# A nanobody against Boletales profilin

A tyrosine closes the chain of this profilin from Boletales fungi, and it shares a surface with the aromatic residues of the protein's first and last helices. That surface was the binding site for a 124-residue nanobody (VHH). Every structure and outcome described here was computed, and none was measured.

Target sequence: MSWQVYVDSNLVGTGKVARAAILGQKGGVWAASAGFTLTPEEQKAITAAFGNLGATQASGVRLAGQKFFVTRTDEVDSVIHGRKQNDGCTIVKTKQAILVTEYDAPTQAQESFTVVDGLAKYLRSVGY

Starting nanobody: DVQLVESGGGLVQPGGSLRLSCAYSGSTSGILIMDWYRQAPGKERELVAGIPLLGPDYADSTNYADSVKGRFTISRDSAKNTVYLQMNSLKPEDTAVYYCNAPVFEGGSTKNYWGQGTQVTVSS

Co-folded model of the target and the binder:
């Protein structure tokens, strides 16, 4: 029983997510793909980002030392979309977790979002 | 693949007790919750109780149908890969086939795994 299977199989294993982590909203990294290390400062900023999406859109997000411009936010579905050149990120909040994901070209933003959104909906449906 | 096997059903008098077990095996690392359902003759399958299988912060997030609150208790033993349903103060209305259920995320959608069920009969 582990959160790692969701990162390895349901995110990265789809081929539409290059790197991923699952954070607890009250802190802690529940799982992460190999080499994808979010600093404590990055983790705190990601958790706080959903409390002020306007500021987040203005300032961007930093993931594993890399800055992404926030191109769109979705307050209703709790989604942050970011871009760094042709690569990007998709960050989704559920009831208890935050899915922090990145995709690399040639994967398109919508392809990657469909995968991340599918897992987020499942987690919400089972109370996470 | 996930296999669920219920046991512990039987015939019991009103006011009696039974403990059901749901043993889970196979590819179980992706199971986040386990639910007990029941189906009485001529009725739809209904949720009885549910328990999260991960996270100490969420171990108390059990839930119960109103009809069984105070009488049934769901619990787990992670070392044995087993979820239990302790049923006390049984009533004839509790007569049903009891199933355990694991909703698992596979292939981009939720897949529900079910056991074959165990019969509980509450009768004089």
């Amino acid at each position: 029983m582990s959160w790692q299977v969701y990162v390895d199989s349901n995110l990265v294993g789809t081929g539409k997510v290059a790197r991923a982590a699952i954070l607890g909203q009250k802190g802690g990294v529940w799982a992460a793909s190999a080499g994808f290390t979010l600093t404590p400062e990055e983790q705190k900023a990601i958790t706080a980002a959903f409390g002020n999406l306007g500021a987040t859109q203005a300032s961007g997000v930093r993931l594993a030392g890399q800055k992404f411009f926030v191109t769109r936010t979705d307050e209703v579905d709790s989604v942050i979309h970011g871009r760094k050149q042709n690569d990007g990120c998709t960050i989704v909040k559920t009831k208890q977790a935050i899915l922090v994901t990145e995709y690399d070209a040639p994967t398109q933003a919508q392809e990657s979002f469909t995968v991340v959104d599918g897992l987020a909906k499942y987690l919400r449906s089972v109370g996470y | 693949d996930v296999q669920l096997v219920e046991s512990g059903g039987g015939l019991v008098q009103p006011g009696g007790s039974l403990r059901l077990s749901c043993a889970y095996s196979g590819s179980t690392s992706g199971i986040l919750i386990m639910d007990w359902y029941r189906q009485a003759p001529g009725k739809e399958r209904e949720l009885v109780a549910g328990i999260p299988l991960l996270g100490p912060d969420y171990a108390d997030s059990t839930n119960y149908a109103d009809s069984v609150k105070g009488r049934f208790t769901i619990s787990r033993d992670s070392a044995k890969n087993t979820v239990y349903l302790q049923m006390n103060s049984l009533k004839p209305e509790d007569t049903a086939v009891y199933y355990c259920n694991a909703p698992v995320f596979e292939g981009g959608s939720t897949k529900n795994y079910w056991g074959q069920g165990t019969q509980v009969t509450v009768s004089s």

Residues are numbered sequentially along each chain, with no antibody numbering scheme. All mutations were in the binder, and each mutant was built from the current lead and compared with it.

At the start, the binder's CDR1 lay along the target's N-terminal helix, with binder L32 reaching target W3, Y6, Y122, V126 and Y128. CDR2 met target M1, W3, Q96 and the terminal Y128. CDR3 covered the target's C-terminal helix around Y122.

## Around the target's Y122 and V126

The first mutant was I33E/T110W. Binder I33 had rested on target V126, and T110 on target Y122. The pair came out far behind in the prediction, with no reliable bound arrangement. A charge beside valine or a bulky indole beside tyrosine could have been responsible, but the two were not separated.

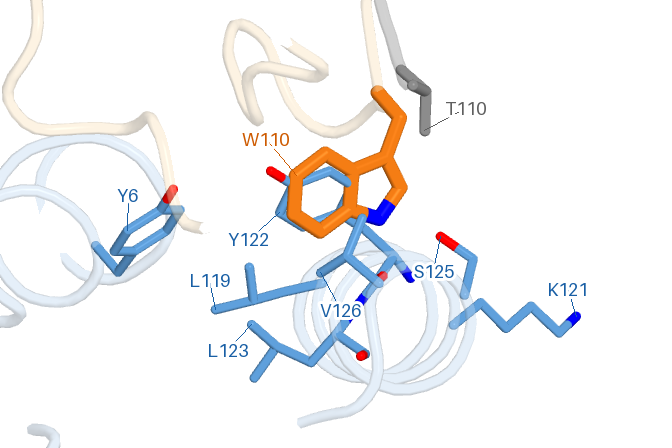
T110W, overlaid on the earlier design's pose near target K121, Y122 and S125, with the old side chain gray, the new one orange and target residues blue. The close-ups each come from a single predicted structure, whose polar contacts are dashed; the text goes by what most predictions agree on, which may be fewer bonds.

P103E/F105K changed CDR3. P103 had touched target V126 and hydrogen-bonded through its backbone to Y122, while F105 had lain against target N10, G118, L119 and Y122. Binding was predicted to weaken sharply, and the nanobody could not be placed with confidence. Two charged side chains were probably a poor match for this largely nonpolar stretch of helix.

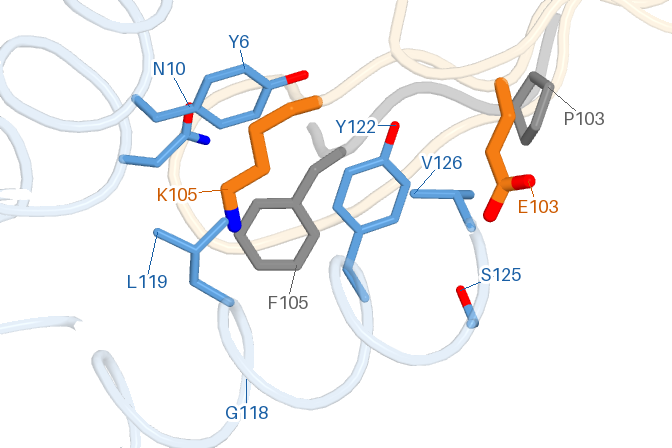
P103E/F105K, overlaid on the earlier design's pose, with target N10, G118, L119, Y122 and V126.

T28A/I33Q replaced a threonine that only grazed target M1 and the isoleucine on target V126. It was predicted to be harmless, though no gain, and the starting design remained the lead. A28 brushed target V5, Q33 still lay on V126, and binder S29 added packing and a backbone hydrogen bond to target Y6. Position 33 apparently could take a polar side chain, perhaps because its carbons met the valine while its tip stayed in solvent.

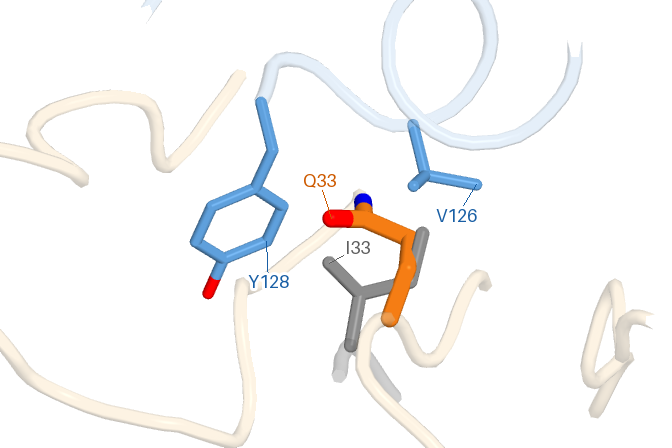
I33Q beside target V126 and Y128.

In I31L/F105L, the old I31 had made only glancing contact with target M1 and Y6, and F105 had occupied the patch of target N10, G118, L119 and Y122. The mutant came out level with the lead and was not kept. L31 and binder Y24 both settled against target M1, and L105 held the phenylalanine's partners except G118. Leucine seemed an adequate nonpolar substitute, although the new M1 contacts might have masked a small cost.

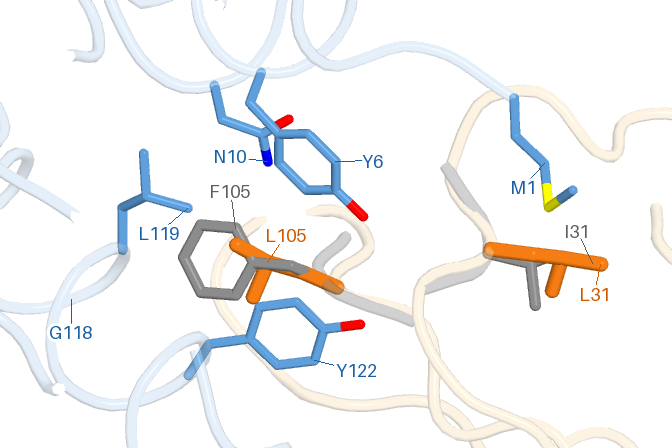
I31L/F105L with target M1, Y6, N10, L119 and Y122.

F105E changed only that phenylalanine, with its contacts to target N10, G118, L119 and Y122. The prediction marked it as very harmful, and no dependable complex emerged. Burying a carboxylate against leucine and a tyrosine ring would strip away its water with little in return, which likely explained the loss.

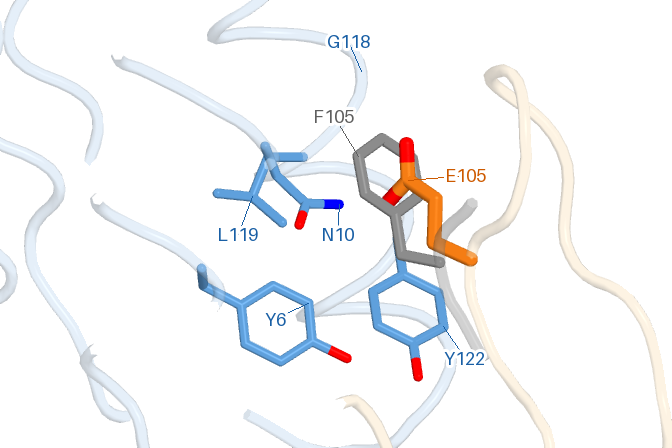
F105E with target Y6, N10, G118, L119 and Y122.

## The target's chain ends and the neighboring helix

L54G removed a CDR2 side chain that had packed against target M1 and W3, at a position whose backbone hydrogen-bonded to target Y128. It was predicted to strengthen binding and became the current lead. G54 kept the hydrogen bond, while binder L32 gained contact with target M1 and binder P56 with target W30. The backbone seemed to be the useful part of this residue, and glycine may have let the loop settle more comfortably.

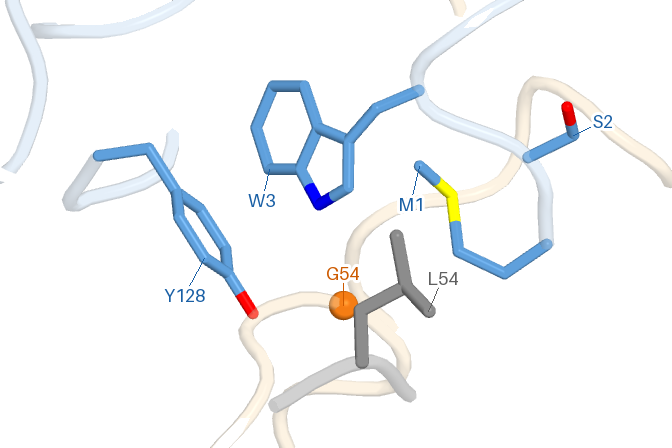
L54G with target M1, W3 and Y128.

L32I altered the leucine that now touched target M1, W3, Y6, V126 and Y128. This mutant fell behind in the prediction. I32 kept W3, Y6 and Y128, gained Y122 and a backbone hydrogen bond to Y128, and lost M1 and V126. Since the two side chains are isomers, shape was the likely cause: branching nearer the backbone may have fitted the aromatic cluster less well.

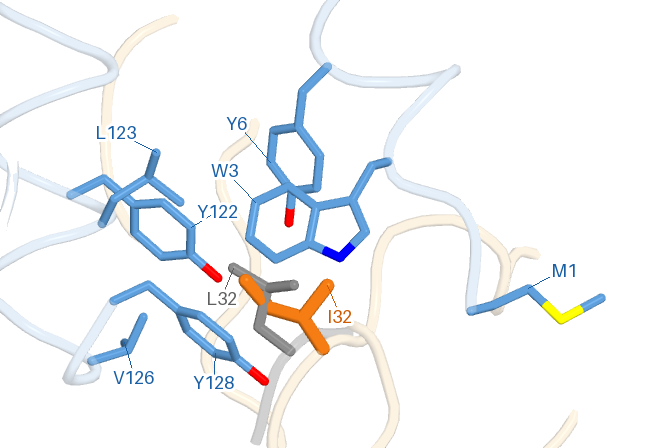
L32I among target M1, W3, Y6, Y122, V126 and Y128.

P103W replaced the proline that touched target V126 and made a backbone hydrogen bond to target Y122. Predicted binding weakened greatly, leaving no trustworthy pose. Tryptophan may have been too large for a spot so close to the helix, and the loop also lost proline's restraint on its backbone.

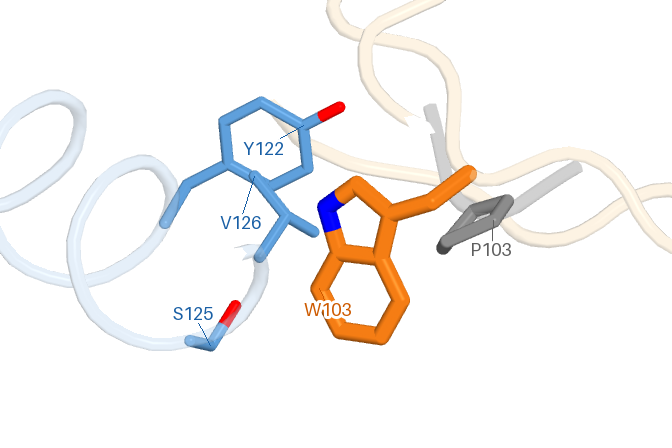
P103W, overlaid on the earlier design's pose, with target Y122, S125 and V126.

P52I changed a CDR2 proline that, in the current lead, scarcely reached target Y128. It came out far behind, and the prediction found no convincing way to dock it. So faint a contact did not explain the loss. The proline may instead have been shaping the loop that presented G54 to the target.

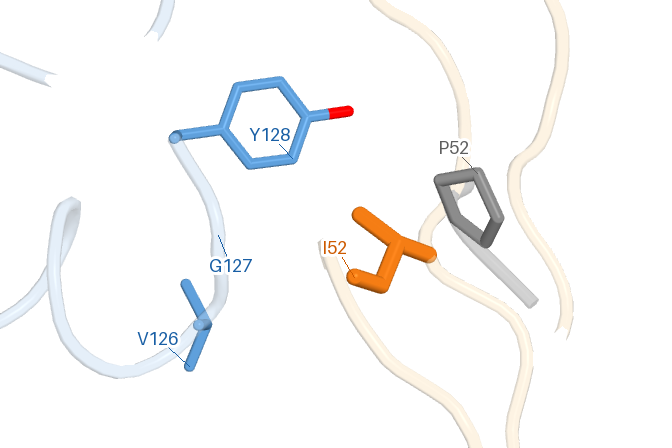
P52I near target V126, G127 and Y128.

## The target's N-terminal helix

S29K/G30Y changed two CDR1 residues that had bound through their main chain, S29 to the backbone of target S2 and G30 to target Y6. The pair came out ahead in the prediction and was carried forward as the current lead. Both hydrogen bonds survived. K29 also packed against target S2 and V5, while Y30 lay on V5 and Y6 and hydrogen-bonded to S9. Longer side chains plausibly covered more of the helix, though neither mutation could take the credit alone.

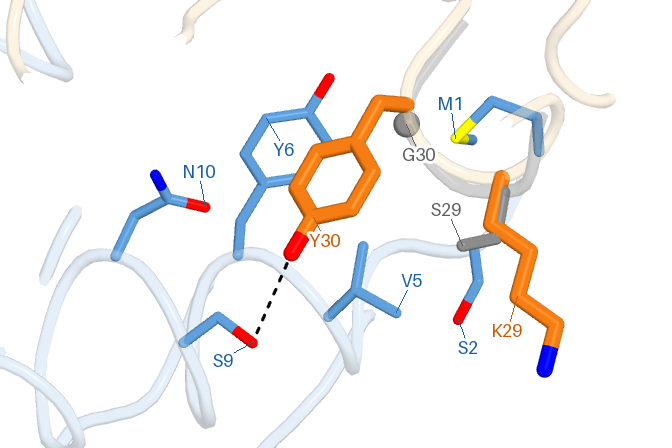
S29K/G30Y along target S2, V5, Y6 and S9.

G55P was made at a CDR2 glycine with no lasting target contact. It was predicted to be helpful, and the mutant took over as lead. The backbone of P55 formed a hydrogen bond to target W3, binder P52 now packed on target Y128, and binder Y58 on target Q96. Proline probably stiffened the loop in a shape that suited the site.

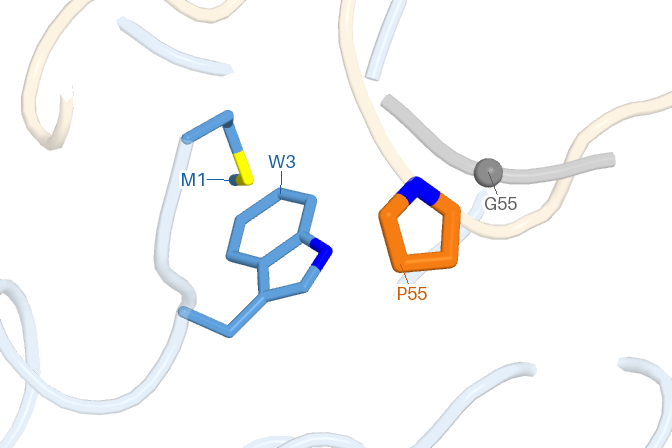
G55P beside target M1 and W3.

Y30S/I33R replaced the tyrosine on target V5, Y6 and S9 and the isoleucine on target V126. Predicted binding was essentially unchanged, so the lead stood. S30 retained only the backbone hydrogen bond to Y6, and R33 still lay on V126. Binder Y58 gained packing on target W30 and a backbone hydrogen bond to Q96. Like glutamine, arginine could presumably offer its carbon chain to the valine and keep its polar end exposed.

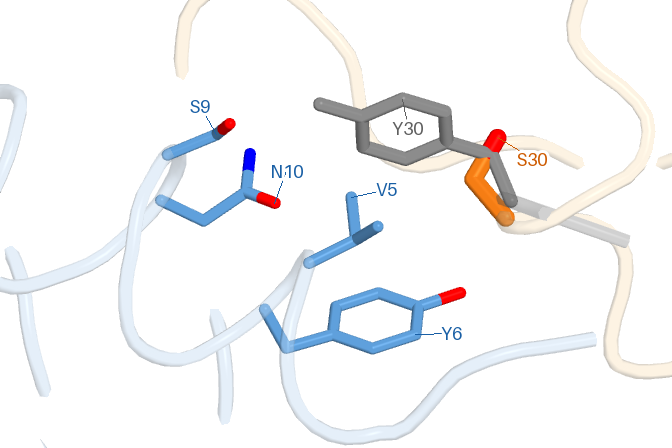
Y30S with target V5, Y6, S9 and N10.

## Across the target's aromatic residues

L32R/P103T changed the leucine, by then against target M1, W3 and Y128, and the proline at target Y122 and V126. The combination was predicted to be severely harmful and gave no credible binding pose. A charge in the aromatic cluster and a looser CDR3 were both plausible causes, and this mutant could not distinguish them.

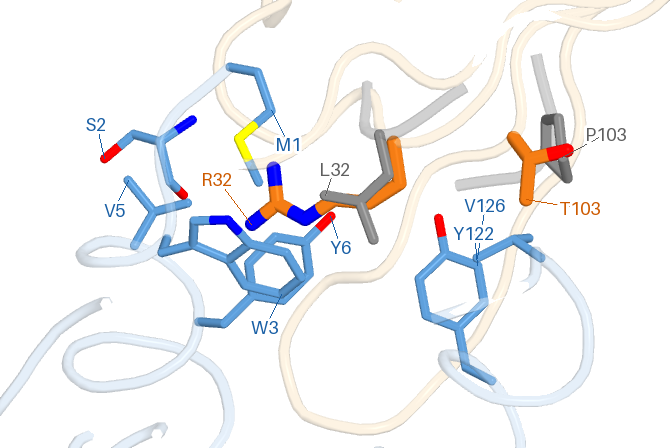
L32R/P103T, overlaid on the earlier design's pose, with target M1, W3, Y6, Y122 and V126.

P56R replaced the proline resting on target W30. The prediction put it behind the lead. R56 still reached W30, but binder P55 exchanged its backbone hydrogen bond to target W3 for packing on M1 and W3. Proline at 56 may therefore have helped to aim its neighbor's backbone.

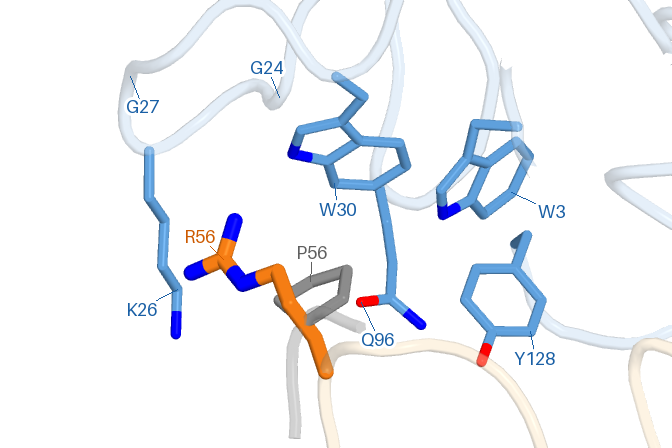
P56R near target W3, K26, W30 and Q96.

F105H put a different ring where phenylalanine met target N10, G118, L119 and Y122. It was predicted to weaken binding. H105 kept all those partners, and binder Y30 added packing on target S9, so the contacts alone did not account for the result. The smaller, more polar imidazole was probably less suited to burial here than phenylalanine or leucine.

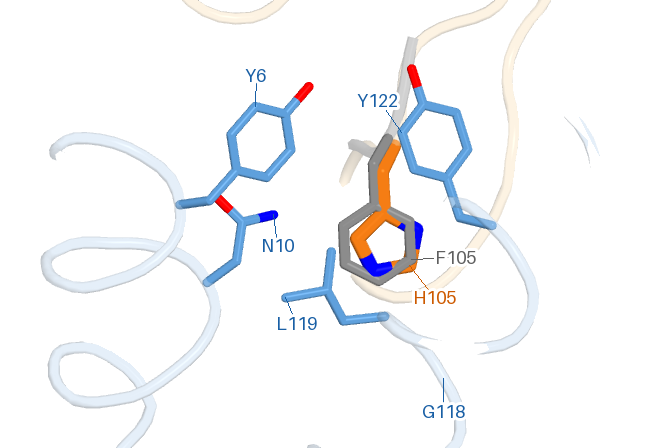
F105H with target N10, G118, L119 and Y122.

P52L changed the proline that now packed on target Y128. The mutant came out well behind in the prediction, by a large margin. L52 touched target G127 and Y128, but the loop's contacts shifted. Binder G54 and P55 lost their backbone hydrogen bonds to target Y128 and W3, and P56 left W30. In exchange, binder L53 hydrogen-bonded to Y128, P55 packed on W3 and Y58 reached W30. Together with P52I, this suggested that the proline set the geometry of CDR2.

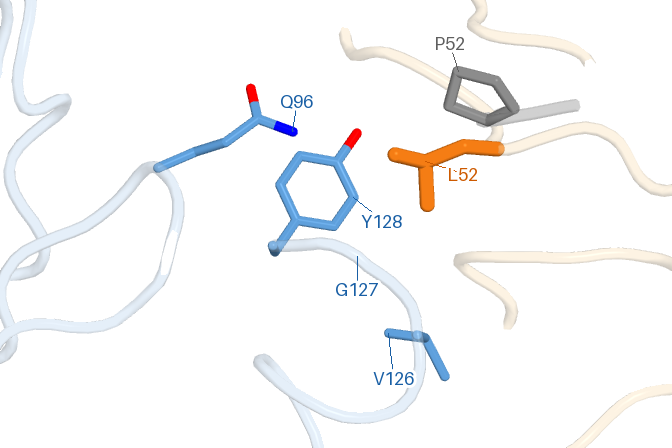
P52L near target Q96, V126, G127 and Y128.

I33P/F105Q replaced the isoleucine on target V126 and the phenylalanine on target N10, G118, L119 and Y122. A large loss of binding was predicted, with no settled pose. A polar amide at 105 fitted the pattern of glutamate and histidine, but proline could also have distorted CDR1.

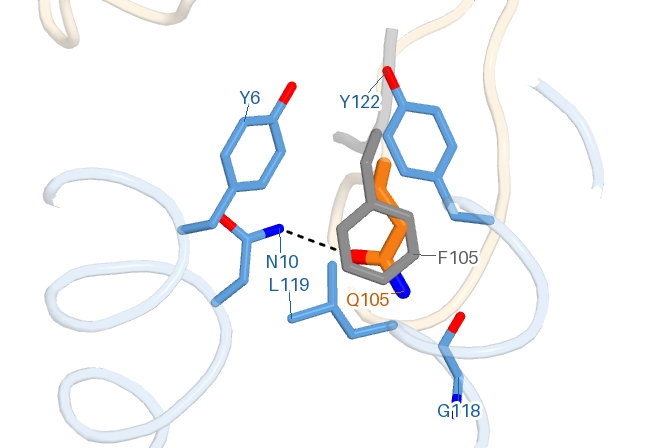
F105Q with target Y6, N10, G118, L119 and Y122.

Y30S on its own removed the ring that lay on target V5 and Y6, along with the hydrogen bond to S9. It proved harmless in the prediction but offered no advantage, and the lead kept Y30. S30 preserved the backbone hydrogen bond to Y6. The tyrosine side chain thus seemed dispensable with K29 present, and the earlier Y30S/I33R result implied that R33 was about neutral too.

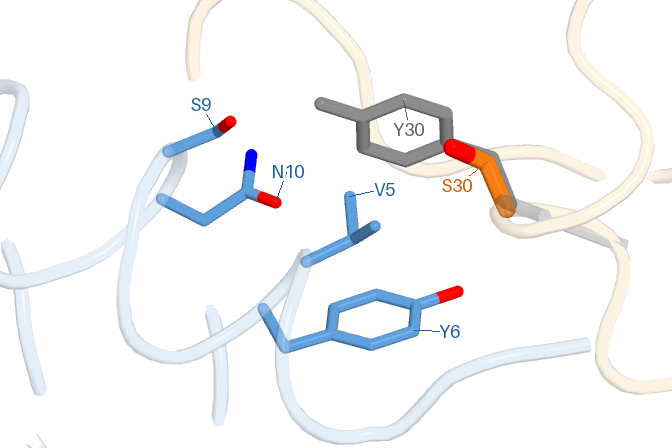
Y30S along target V5, Y6, S9 and N10.

## The whole interface

The best design carried S29K/G30Y/L54G/G55P. It came out far ahead of the starting nanobody in the prediction, with a confidently modelled interface.

Final nanobody: DVQLVESGGGLVQPGGSLRLSCAYSGSTKYILIMDWYRQAPGKERELVAGIPLGPPDYADSTNYADSVKGRFTISRDSAKNTVYLQMNSLKPEDTAVYYCNAPVFEGGSTKNYWGQGTQVTVSS

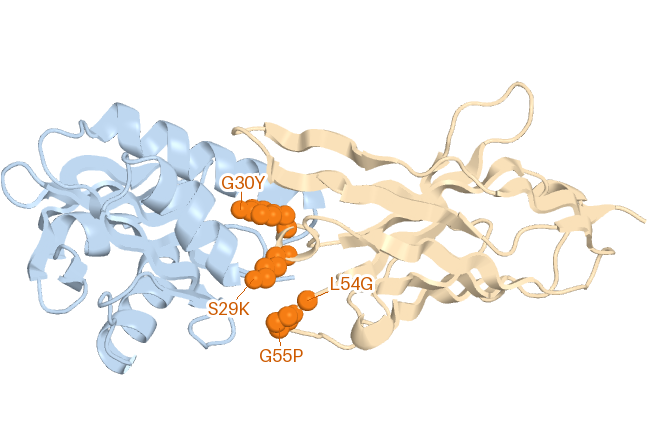
The final complex, with the target pale blue, the binder pale orange and the side chains that differ from the start as orange spheres.

## What this target wants

The predictions favored nonpolar side chains at two anchors. Binder 105, against target N10, G118, L119 and Y122, suited phenylalanine and appeared to accept leucine, while histidine was worse and glutamate far worse. Binder 32, against target M1, W3 and Y128, preferred leucine even to isoleucine. Between them, proline at binder 103 was best left on target Y122 and V126, where tryptophan was strongly disfavored.

In CDR2, the predictions favored loop shape over added bulk: prolines at 52, 55 and 56 and glycine at 54, with backbone hydrogen bonds to target Y128 and W3. Isoleucine or leucine at 52 and arginine at 56 were changes to avoid.

Along the target's N-terminal helix, the favored design kept backbone hydrogen bonds from binder 29 and 30 to target S2 and Y6, with lysine at 29 and either tyrosine or serine at 30. Binder 33, on target V126, tolerated glutamine and arginine as well as isoleucine. Glutamate or proline at 33 and tryptophan at 110 appeared only in strongly disfavored pairs, so their individual effects remained unknown.